Q: The target is a DksA C4-type domain-containing protein, with this sequence: MIHMRDKRAIIIKKPNLQRVRNSLRVIFYQAARSERKKFYNAWRSFLFSSDGTRRDISEFSPDELKEFRAFQSKEENLGSIIRRSILMCVSCGRGDQDMVYNKSYDAWYCTECYDLHHRHAKKRVRNQSQAHEDTTMDELSESFL

The starting design is a 65-residue helical minibinder: SLERLHELWLRLMELREEIKDDPEKLKEFDRRTDKAYEELEKEPPNVEKAMEIMEKNIKEMEEQQ

Co-folded model of the target and the binder:
């Protein structure tokens, strides 16, 4: 079973799951939606010329290229925050049992998967890249309203 | 800002776990934290006010330990 002495972990027992899920939805879905909308408005304004054509990255100045990379980094960060607001095990996808939030990896696990990862090398959870790649501006507007 | 909000939420959940077996303390905890969630339900969400409420609630609970 899970090692309950790990101070880097927060354990949520099954009876409390719905309260926690509601709290996460309110906190991150609502708050992150506004920040993502502002982000994608700015990103779109940066990426497109006044005539509506996408700008050619090969034509960016060094300062513009730096700004482009800053946008990419912020997109990844926003995706990660929203992903962490979903109470679902990153290894098996379940969310209907005792759950563990690992503060070291910033990821949710069910207790079974957490115990397995604790016995083996602790590694970064790979679901962060999917959250960054799956979101479009139209999808964001509809998904979070 | 959203990272800080997440950190405050995690700390509140740690404190809530410590009182999980006391229904009266849970009721009061949930009443006080719902005020922060009300700020986040606004359009746009008032994240700064929500964090102020969460920080105050955390401080008060830690002083009662």
């Amino acid at each position: 079973m899970i090692h309950m002495r790990d101070k880097r972990a927060i354990i949520i027992k099954k009876p409390n799951l719905q309260r926690v899920r509601n709290s996460l939805r309110v906190i991150f879905y609502q708050a992150a939606r506004s920040e993502r909308k502002k982000f994608y408005n700015a990103w779109r304004s940066f990426l497109f010329s006044s005539d509506g054509t996408r700008r050619d990255i090969s034509e960016f100045s060094p300062d513009e290229l730096k700004e482009f990379r800053a946008f990419q980094s912020k997109e990844e960060n926003l995706g990660s925050i929203i992903r962490r607001s979903i109470l679902m095990c990153v290894s098996c996808g379940r969310g209907d049992q005792d759950m563990v939030y690992n503060k070291s990896y910033d990821a949710w696990y069910c207790t079974e998967c957490y115990d397995l990862h604790h016995r083996h090398a602790k590694k970064r959870v790979r679901n962060q890249s999917q959250a960054h790649e799956d979101t479009t501006m139209d999808e964001l507007s509809e998904s979070f309203l | 800002s959203l990272e800080r909000l997440h950190e405050l939420w995690l700390r509140l959940m740690e404190l809530r776990e410590e009182i999980k077996d006391d229904p009266e303390k849970l009721k009061e905890f949930d009443r006080r934290t719902d005020k922060a969630y009300e700020e986040l339900e606004k359009e746009p969400p008032n994240v700064e006010k929500a964090m102020e409420i969460m920080e105050k609630n955390i401080k008060e609970m830690e002083e009662q330990q």

What does the target site look like?

A: Its helices offer nonpolar residues such as Leu24, Val26, Ile27 and Ile81, and its strands add Ile10, Ile12 and Tyr101. Arg19, Arg84 and Lys103 supply positive charge. All structures and binding outcomes here are computed predictions, not experimental measurements.

Q: I'll compare each step with the best design so far, the parent sequence. Binder Tyr37, in helix 2, rests against target Ser23. Is the predicted effect of Y37F on affinity enhancing, neutral or detrimental?

A: Neutral, so the parent sequence stays. The substitution removes only a hydroxyl, but the variant's placement is too uncertain to say what Phe37 touches.

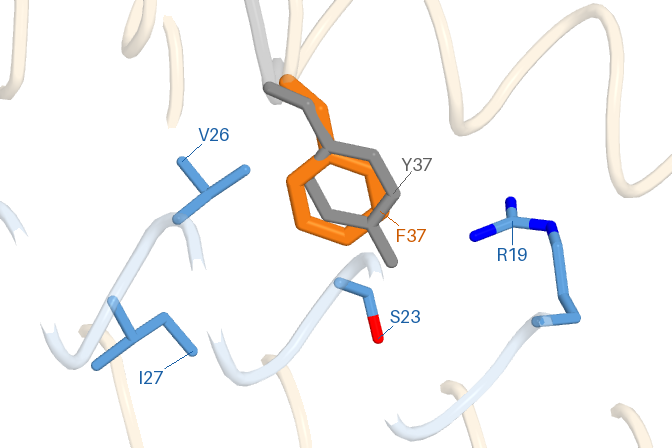
Y37F near target Arg19, Ser23, Val26 and Ile27, with the old side chain gray, the new one orange and target residues blue. Here and below, any dashes link polar atoms that lie close in one sampled model; a bond that most other predictions lack is treated as absent in the text.

Q: Binder His6, in helix 1, contacts target Tyr101, while Val47, in helix 3, grazes target Ala31. Does H6F/V47L reduce predicted affinity?

A: No, it raises it, and both substitutions are carried forward. Phe6 lies against target Arg84 as well as Tyr101, while Leu47 still only grazes Ala31. The more hydrophobic ring may suit that patch, though neither substitution is tested alone.

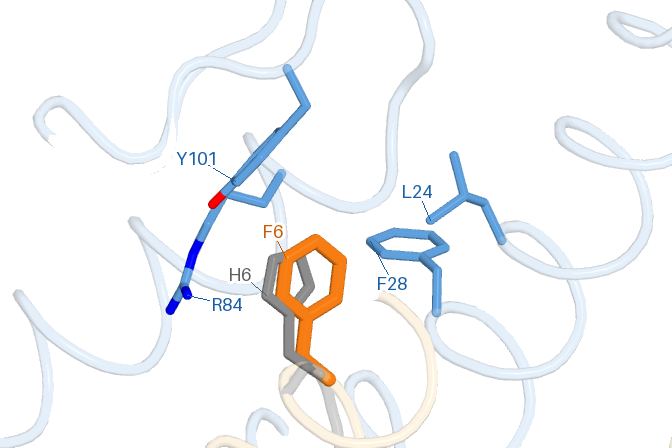
H6F beside target Leu24, Phe28, Arg84 and Tyr101.

Q: Binder Glu14, in helix 1, touches target Ile10 and forms a salt bridge with target Lys103. Is E14Y predicted to undermine what the parent sequence does well?

A: Yes, it undermines it. Tyr14 merely brushes target Lys7, and binder Trp9 loses a hydrogen bond to target Ser23. A neutral ring probably cannot replace the charge pairing.

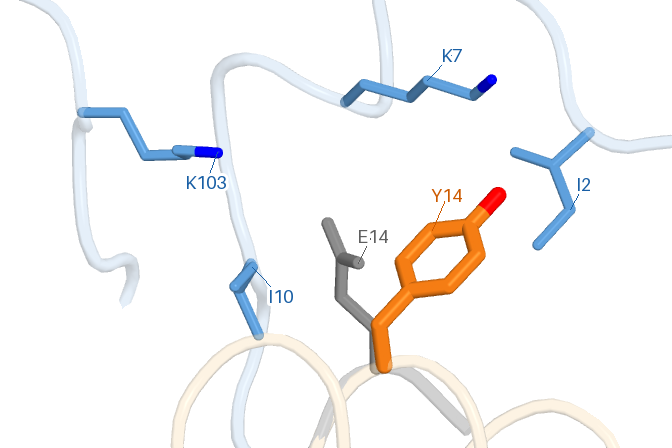
E14Y with target Ile2, Lys7, Ile10 and Lys103.

Q: Binder Leu10, in helix 1, sits against target Ile10 and Tyr101. Does L10E improve predicted binding?

A: No, it makes it worse. No reliable pose emerges, but burying a carboxylate against those largely nonpolar side chains is likely to be costly.

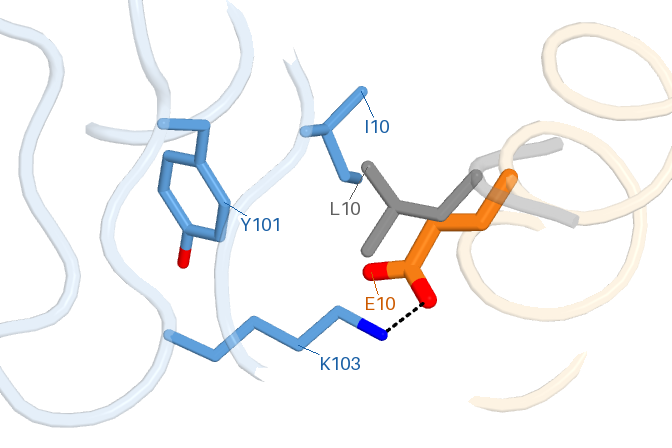
L10E near target Ile10, Tyr101 and Lys103.

Q: Early in helix 1, binder Leu2 contacts target Ala31, Ala32, Glu35 and Ile81, and binder Glu3 pairs with target Arg84. Does L2D/E3R make the modelled association less stable?

A: Yes, it becomes less stable, and the new contacts are uncertain. Asp2 could repel target Glu35, and Arg3 could repel target Arg84; either or both may be responsible.

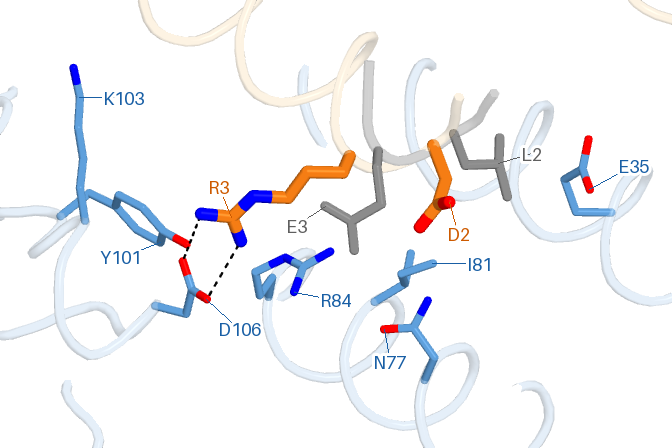
L2D/E3R with target residues including Glu35, Ile81 and Arg84.

Q: Binder Glu17, in helix 1, lightly touches target Ile11, Lys13 and Asn16. How would you classify the effect of E17K on predicted affinity?

A: Detrimental. Lys17 only skims target Ala9, and the hydrogen bond from binder Trp9 to target Ser23 disappears. A positive charge may be unwelcome near target Lys13.

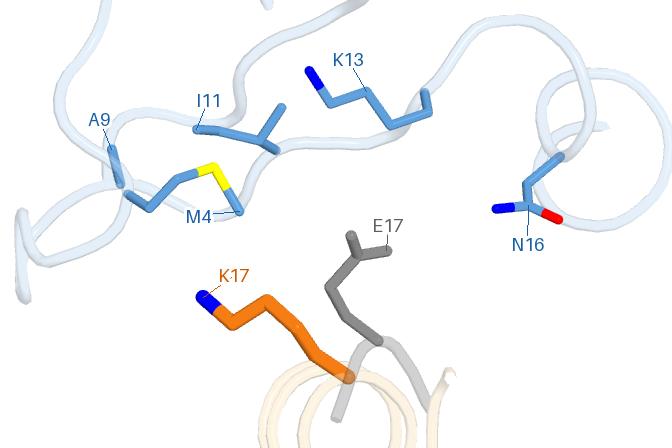
E17K near target Ala9, Ile11, Lys13 and Asn16.

Q: Binder Leu47 just reaches target Ala31. Does L47M reduce computed affinity?

A: No, it leaves it about as is, and Leu47 stays. Met47 settles against target Ala31 and Glu35, but the added contact brings no clear predicted gain.

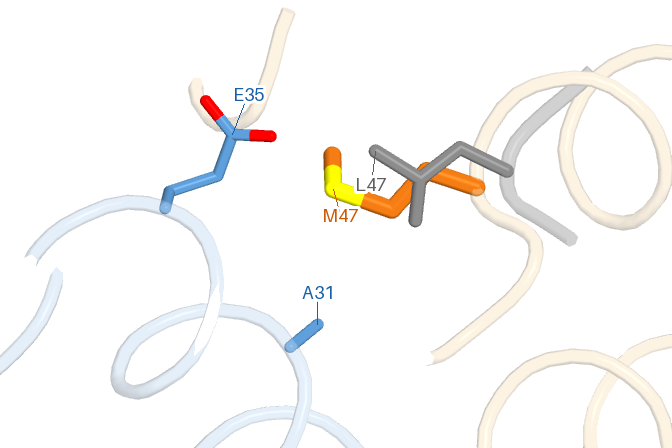
L47M beside target Ala31 and Glu35.

Q: Binder Glu3 pairs with target Arg84, and binder Leu10 meets target Ile10 and Tyr101. Does E3I/L10I undermine the parent sequence's predicted binding?

A: Yes, it does, and the binder cannot be placed with confidence. Ile3 cannot form a salt bridge, and beta-branched Ile10 may fit the helix or the patch less well. Their effects cannot be separated.

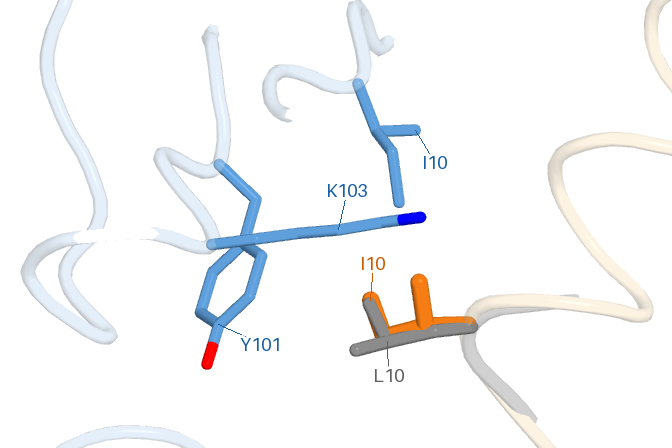
L10I with target Ile10, Tyr101 and Lys103.

Q: Binder Glu17 lies at the edge of target Ile11, Lys13 and Asn16. Does E17D improve predicted binding?

A: No, it's roughly neutral, and Glu17 stays. Asp17 makes only a glancing contact with target Ile11. Taken with E17K, this suggests that charge matters more than length here.

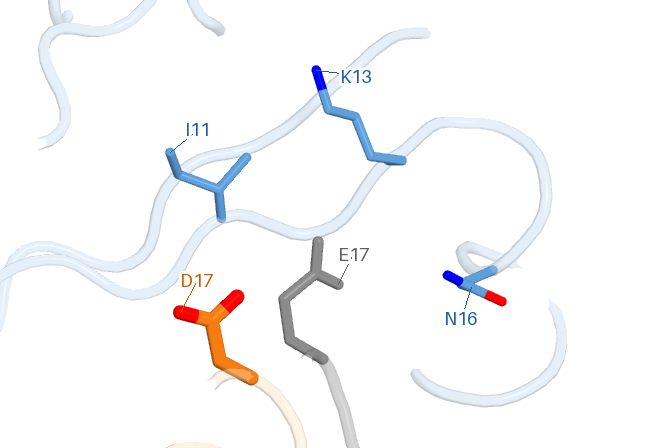
E17D near target Ile11, Lys13 and Asn16.

Q: Binder Asp30, in helix 2, lies against target Arg19 in a salt bridge. Does D30Y make the modelled association less stable?

A: Yes, it becomes less stable. Tyr30 still touches Arg19 and hydrogen-bonds to it, but the salt bridge is gone, as is the one from binder Asp34. This arginine seems to prefer acidic partners.

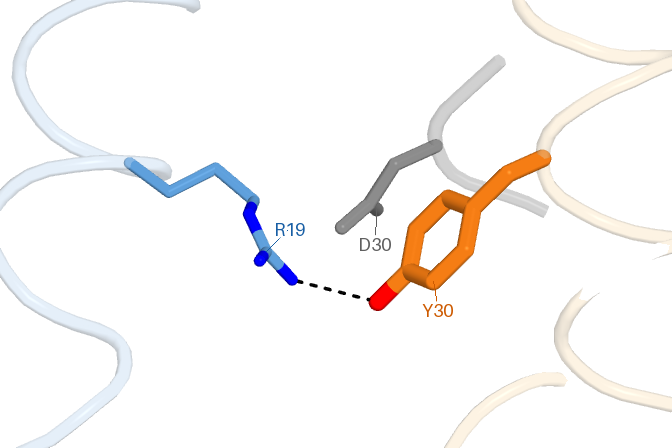
D30Y beside target Arg19.

Q: Back at binder Leu10, against target Ile10 and Tyr101, is L10Q enhancing, neutral or detrimental for predicted affinity?

A: Detrimental, with no dependable pose. Glutamine is uncharged, so its result and glutamate's together point to lost hydrophobic packing rather than charge alone.

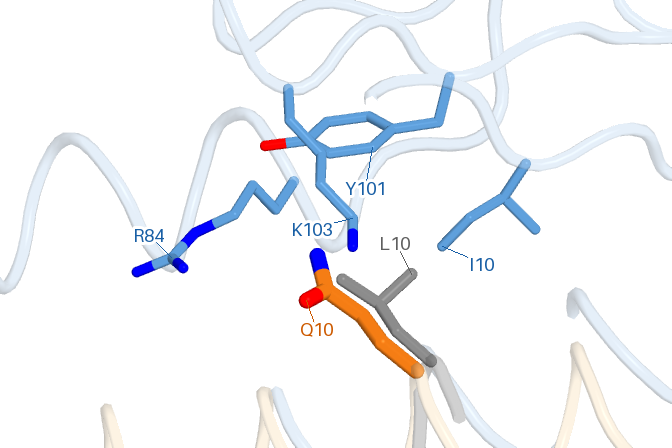
L10Q with target Ile10, Arg84, Tyr101 and Lys103.

Q: In helix 1, binder Leu5 touches target Ile27. Binder Trp9 covers target Val20, Ser23, Leu24, Ile27 and Trp108, and hydrogen-bonds to Ser23. Does L5Y/W9H reduce predicted affinity?

A: Yes, it reduces it, and the geometry is unresolved. Both substitutions bring more polar groups to a mostly hydrophobic surface, which may explain the loss, though neither can be singled out.

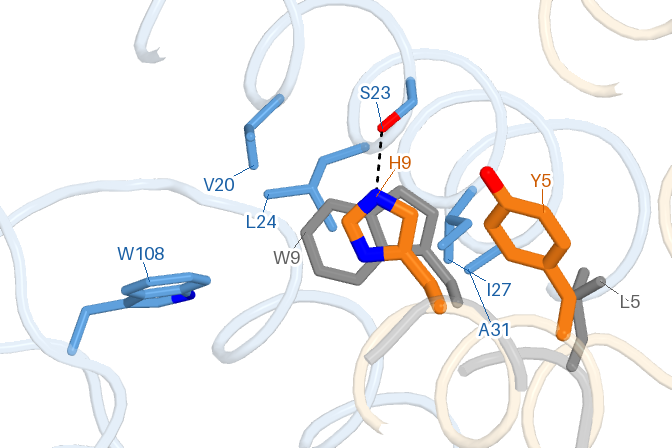
L5Y/W9H near target Val20, Ser23, Leu24, Ile27, Ala31 and Trp108.

Q: Binder Trp9 therefore still spans that surface and bonds to target Ser23. Is W9L predicted to undermine what the parent sequence does well?

A: No, it builds on it by a large margin and joins the parent sequence. Leu9 touches only target Ser23 and Leu24, and the pose shifts. Binder Phe6 gains target Leu24 and Ile27, while binder Leu2 trades target Ala32, Glu35 and Ile81 for Gln30. A smaller nonpolar side chain probably lets helix 1 seat better, outweighing the lost hydrogen bond.

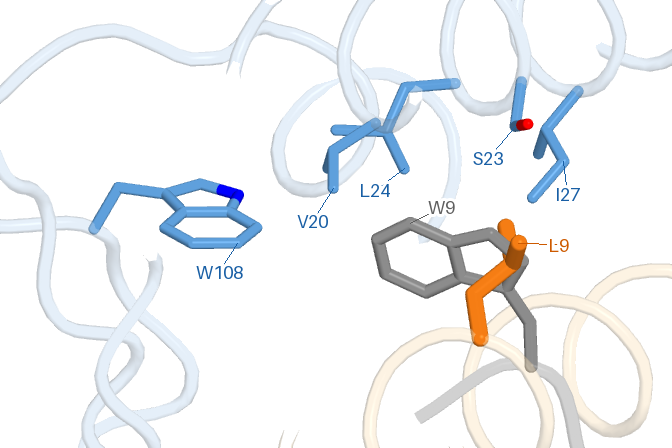
W9L with target Val20, Ser23, Leu24, Ile27 and Trp108.

Q: Binder Met13, in helix 1, rests on target Ile12 and Val20. Does M13F improve predicted binding?

A: No, it makes it worse. Phe13 keeps both contacts, but binder Leu47 loses its contact with target Gln30. The rigid ring may nudge the binder where flexible methionine adapts.

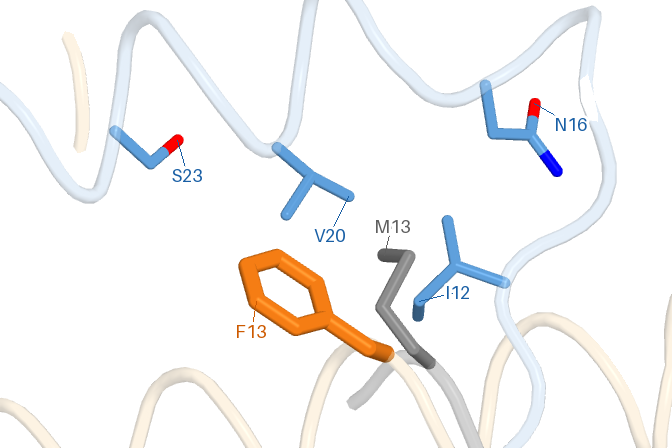
M13F beside target Ile12, Asn16, Val20 and Ser23.

Q: Binder Met13 contacts target Ile12 and Val20, whereas binder Glu38, in helix 2, has no consistent target partner. Does M13F/E38D make the modelled association less stable?

A: Yes, it becomes less stable. Phe13 adds target Ser23 and binder Leu9 gains target Ile27, but Asp38 finds no lasting partner, and binder Leu47 again loses target Gln30. Given its result alone, M13F is the likelier cause.

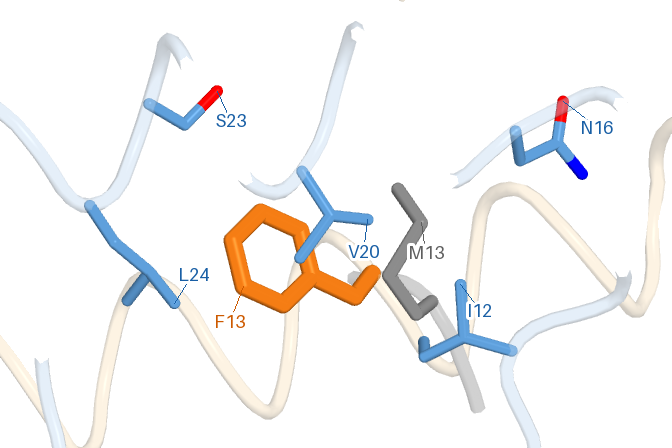
M13F with target Ile12, Asn16, Val20, Ser23 and Leu24.

Q: With binder Glu38 still lacking a regular target contact, how would you classify the predicted effect of E38D alone?

A: Enhancing, and it is carried forward. Asp38 forms a salt bridge with target Arg19. Binder Glu41 also pairs with Arg19, Glu7 with target Arg84, and Glu14 with target Lys103, although binder Leu10 loses target Trp108 and Leu47 loses target Gln30. The shorter acid may favor a seating that aligns charges across the interface. Losing the Gln30 contact is thus unlikely to explain M13F by itself.

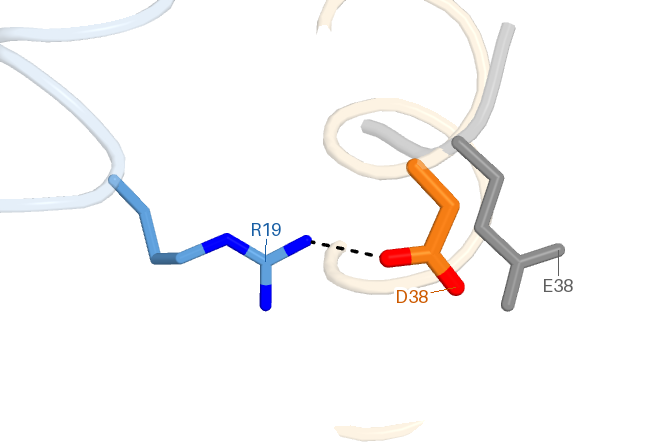
E38D beside target Arg19.

Q: Binder Glu14 touches target Ile10 and pairs with Lys103, and binder Leu40, in helix 2, leans on target Ser23. Does E14L/L40T reduce predicted affinity?

A: Yes, it reduces it greatly. Leu14 keeps Ile10 but cannot pair with Lys103, and Thr40 makes no persistent contact. Binder Glu7, Asp38 and Glu41 lose their salt bridges too. That wider disruption may explain the drop, but either substitution could trigger it.

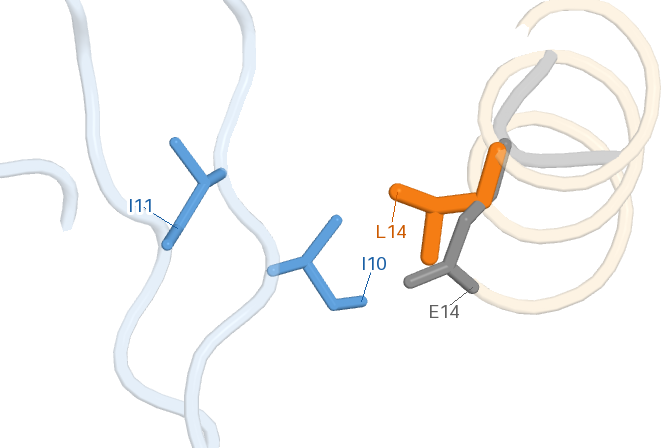
E14L near target Ile10 and Ile11, with the old binder laid onto the new pose.

Q: Binder Leu2 now contacts target Ile27, Gln30 and Ala31, and binder Leu47 contacts target Val26. Does L2V/L47Y undermine the parent sequence's predicted binding?

A: Yes, severely. Val2 meets target Gln30, Ala31, Glu35 and Ile81, while Tyr47 touches and hydrogen-bonds to Gln30. Binder Asp30 gains a bridge to target Arg19, and binder Tyr37 replaces Leu40 on target Ser23. However, binder Glu7 and Asp38 lose their bridges, and binder Arg16 approaches the like-charged Arg19. Together the substitutions seem to disturb the charge pairing.

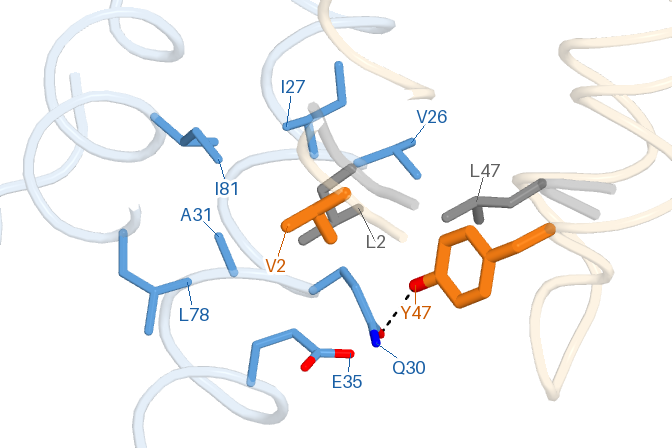
L2V/L47Y with target Val26, Ile27, Gln30, Ala31, Glu35 and Ile81.

Q: Binder Glu41, in helix 2, pairs with target Arg19 and both touches and hydrogen-bonds to target Asn22. Does E41L improve predicted binding?

A: No, it makes it far worse. Leu41 only brushes target Val26, and the bridges from binder Glu7 and Asp38 vanish. Leucine can make neither of glutamate's polar interactions, which probably help hold the whole pose.

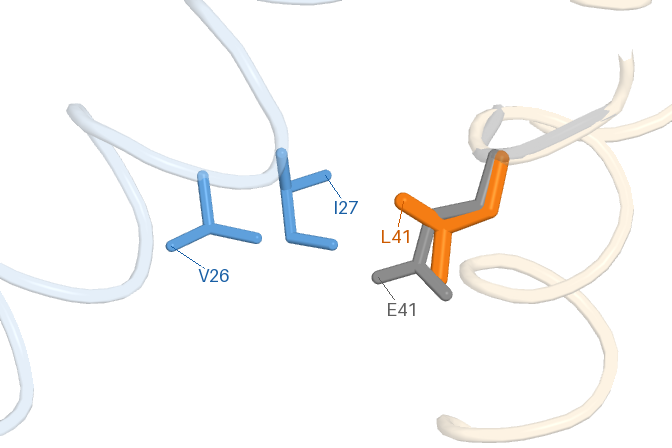
E41L near target Val26 and Ile27, with the old binder laid onto the new pose.

Q: Which design is best overall?

A: The one carrying H6F/W9L/E38D/V47L. It is predicted to bind far better than the start, with a confidently modelled interface: SLERLFELLLRLMELREEIKDDPEKLKEFDRRTDKAYDELEKEPPNLEKAMEIMEKNIKEMEEQQ

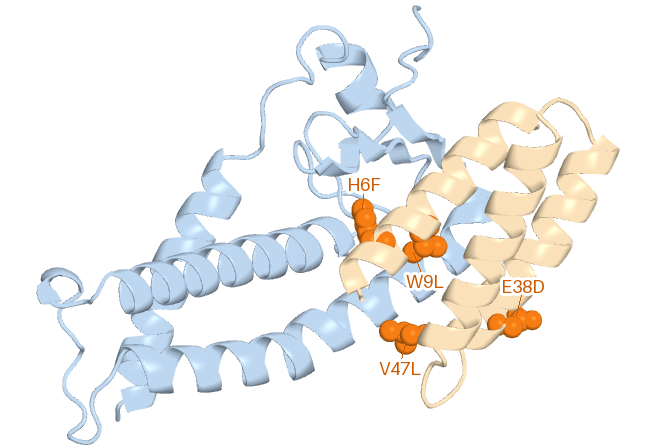
The final complex, with the target pale blue, the binder pale orange and side chains that differ from the start as orange spheres.

Q: What does this target want from a binder?

A: The predictions favor a nonpolar face on helix 1. Binder Phe6 sits among target Leu24, Ile27, Ile81, Arg84 and Tyr101, with binder Leu2 and Leu5 also on Ile27. Fit appears to count for more than bulk: leucine is favored over tryptophan at position 9, and methionine over phenylalanine at 13. Binder Leu10 covers target Ile10 and Tyr101, while binder Leu40 and Leu47 meet target Ser23 and Val26.

Around that face, they favor acids: binder Glu3 and Glu7 for target Arg84, Glu14 for target Lys103, and Asp34, Asp38 and Glu41 for target Arg19, with the shorter acid at 38. They argue against polar residues at binder position 10, lysine at 17, and trading salt-bridging acids for aromatic or nonpolar side chains.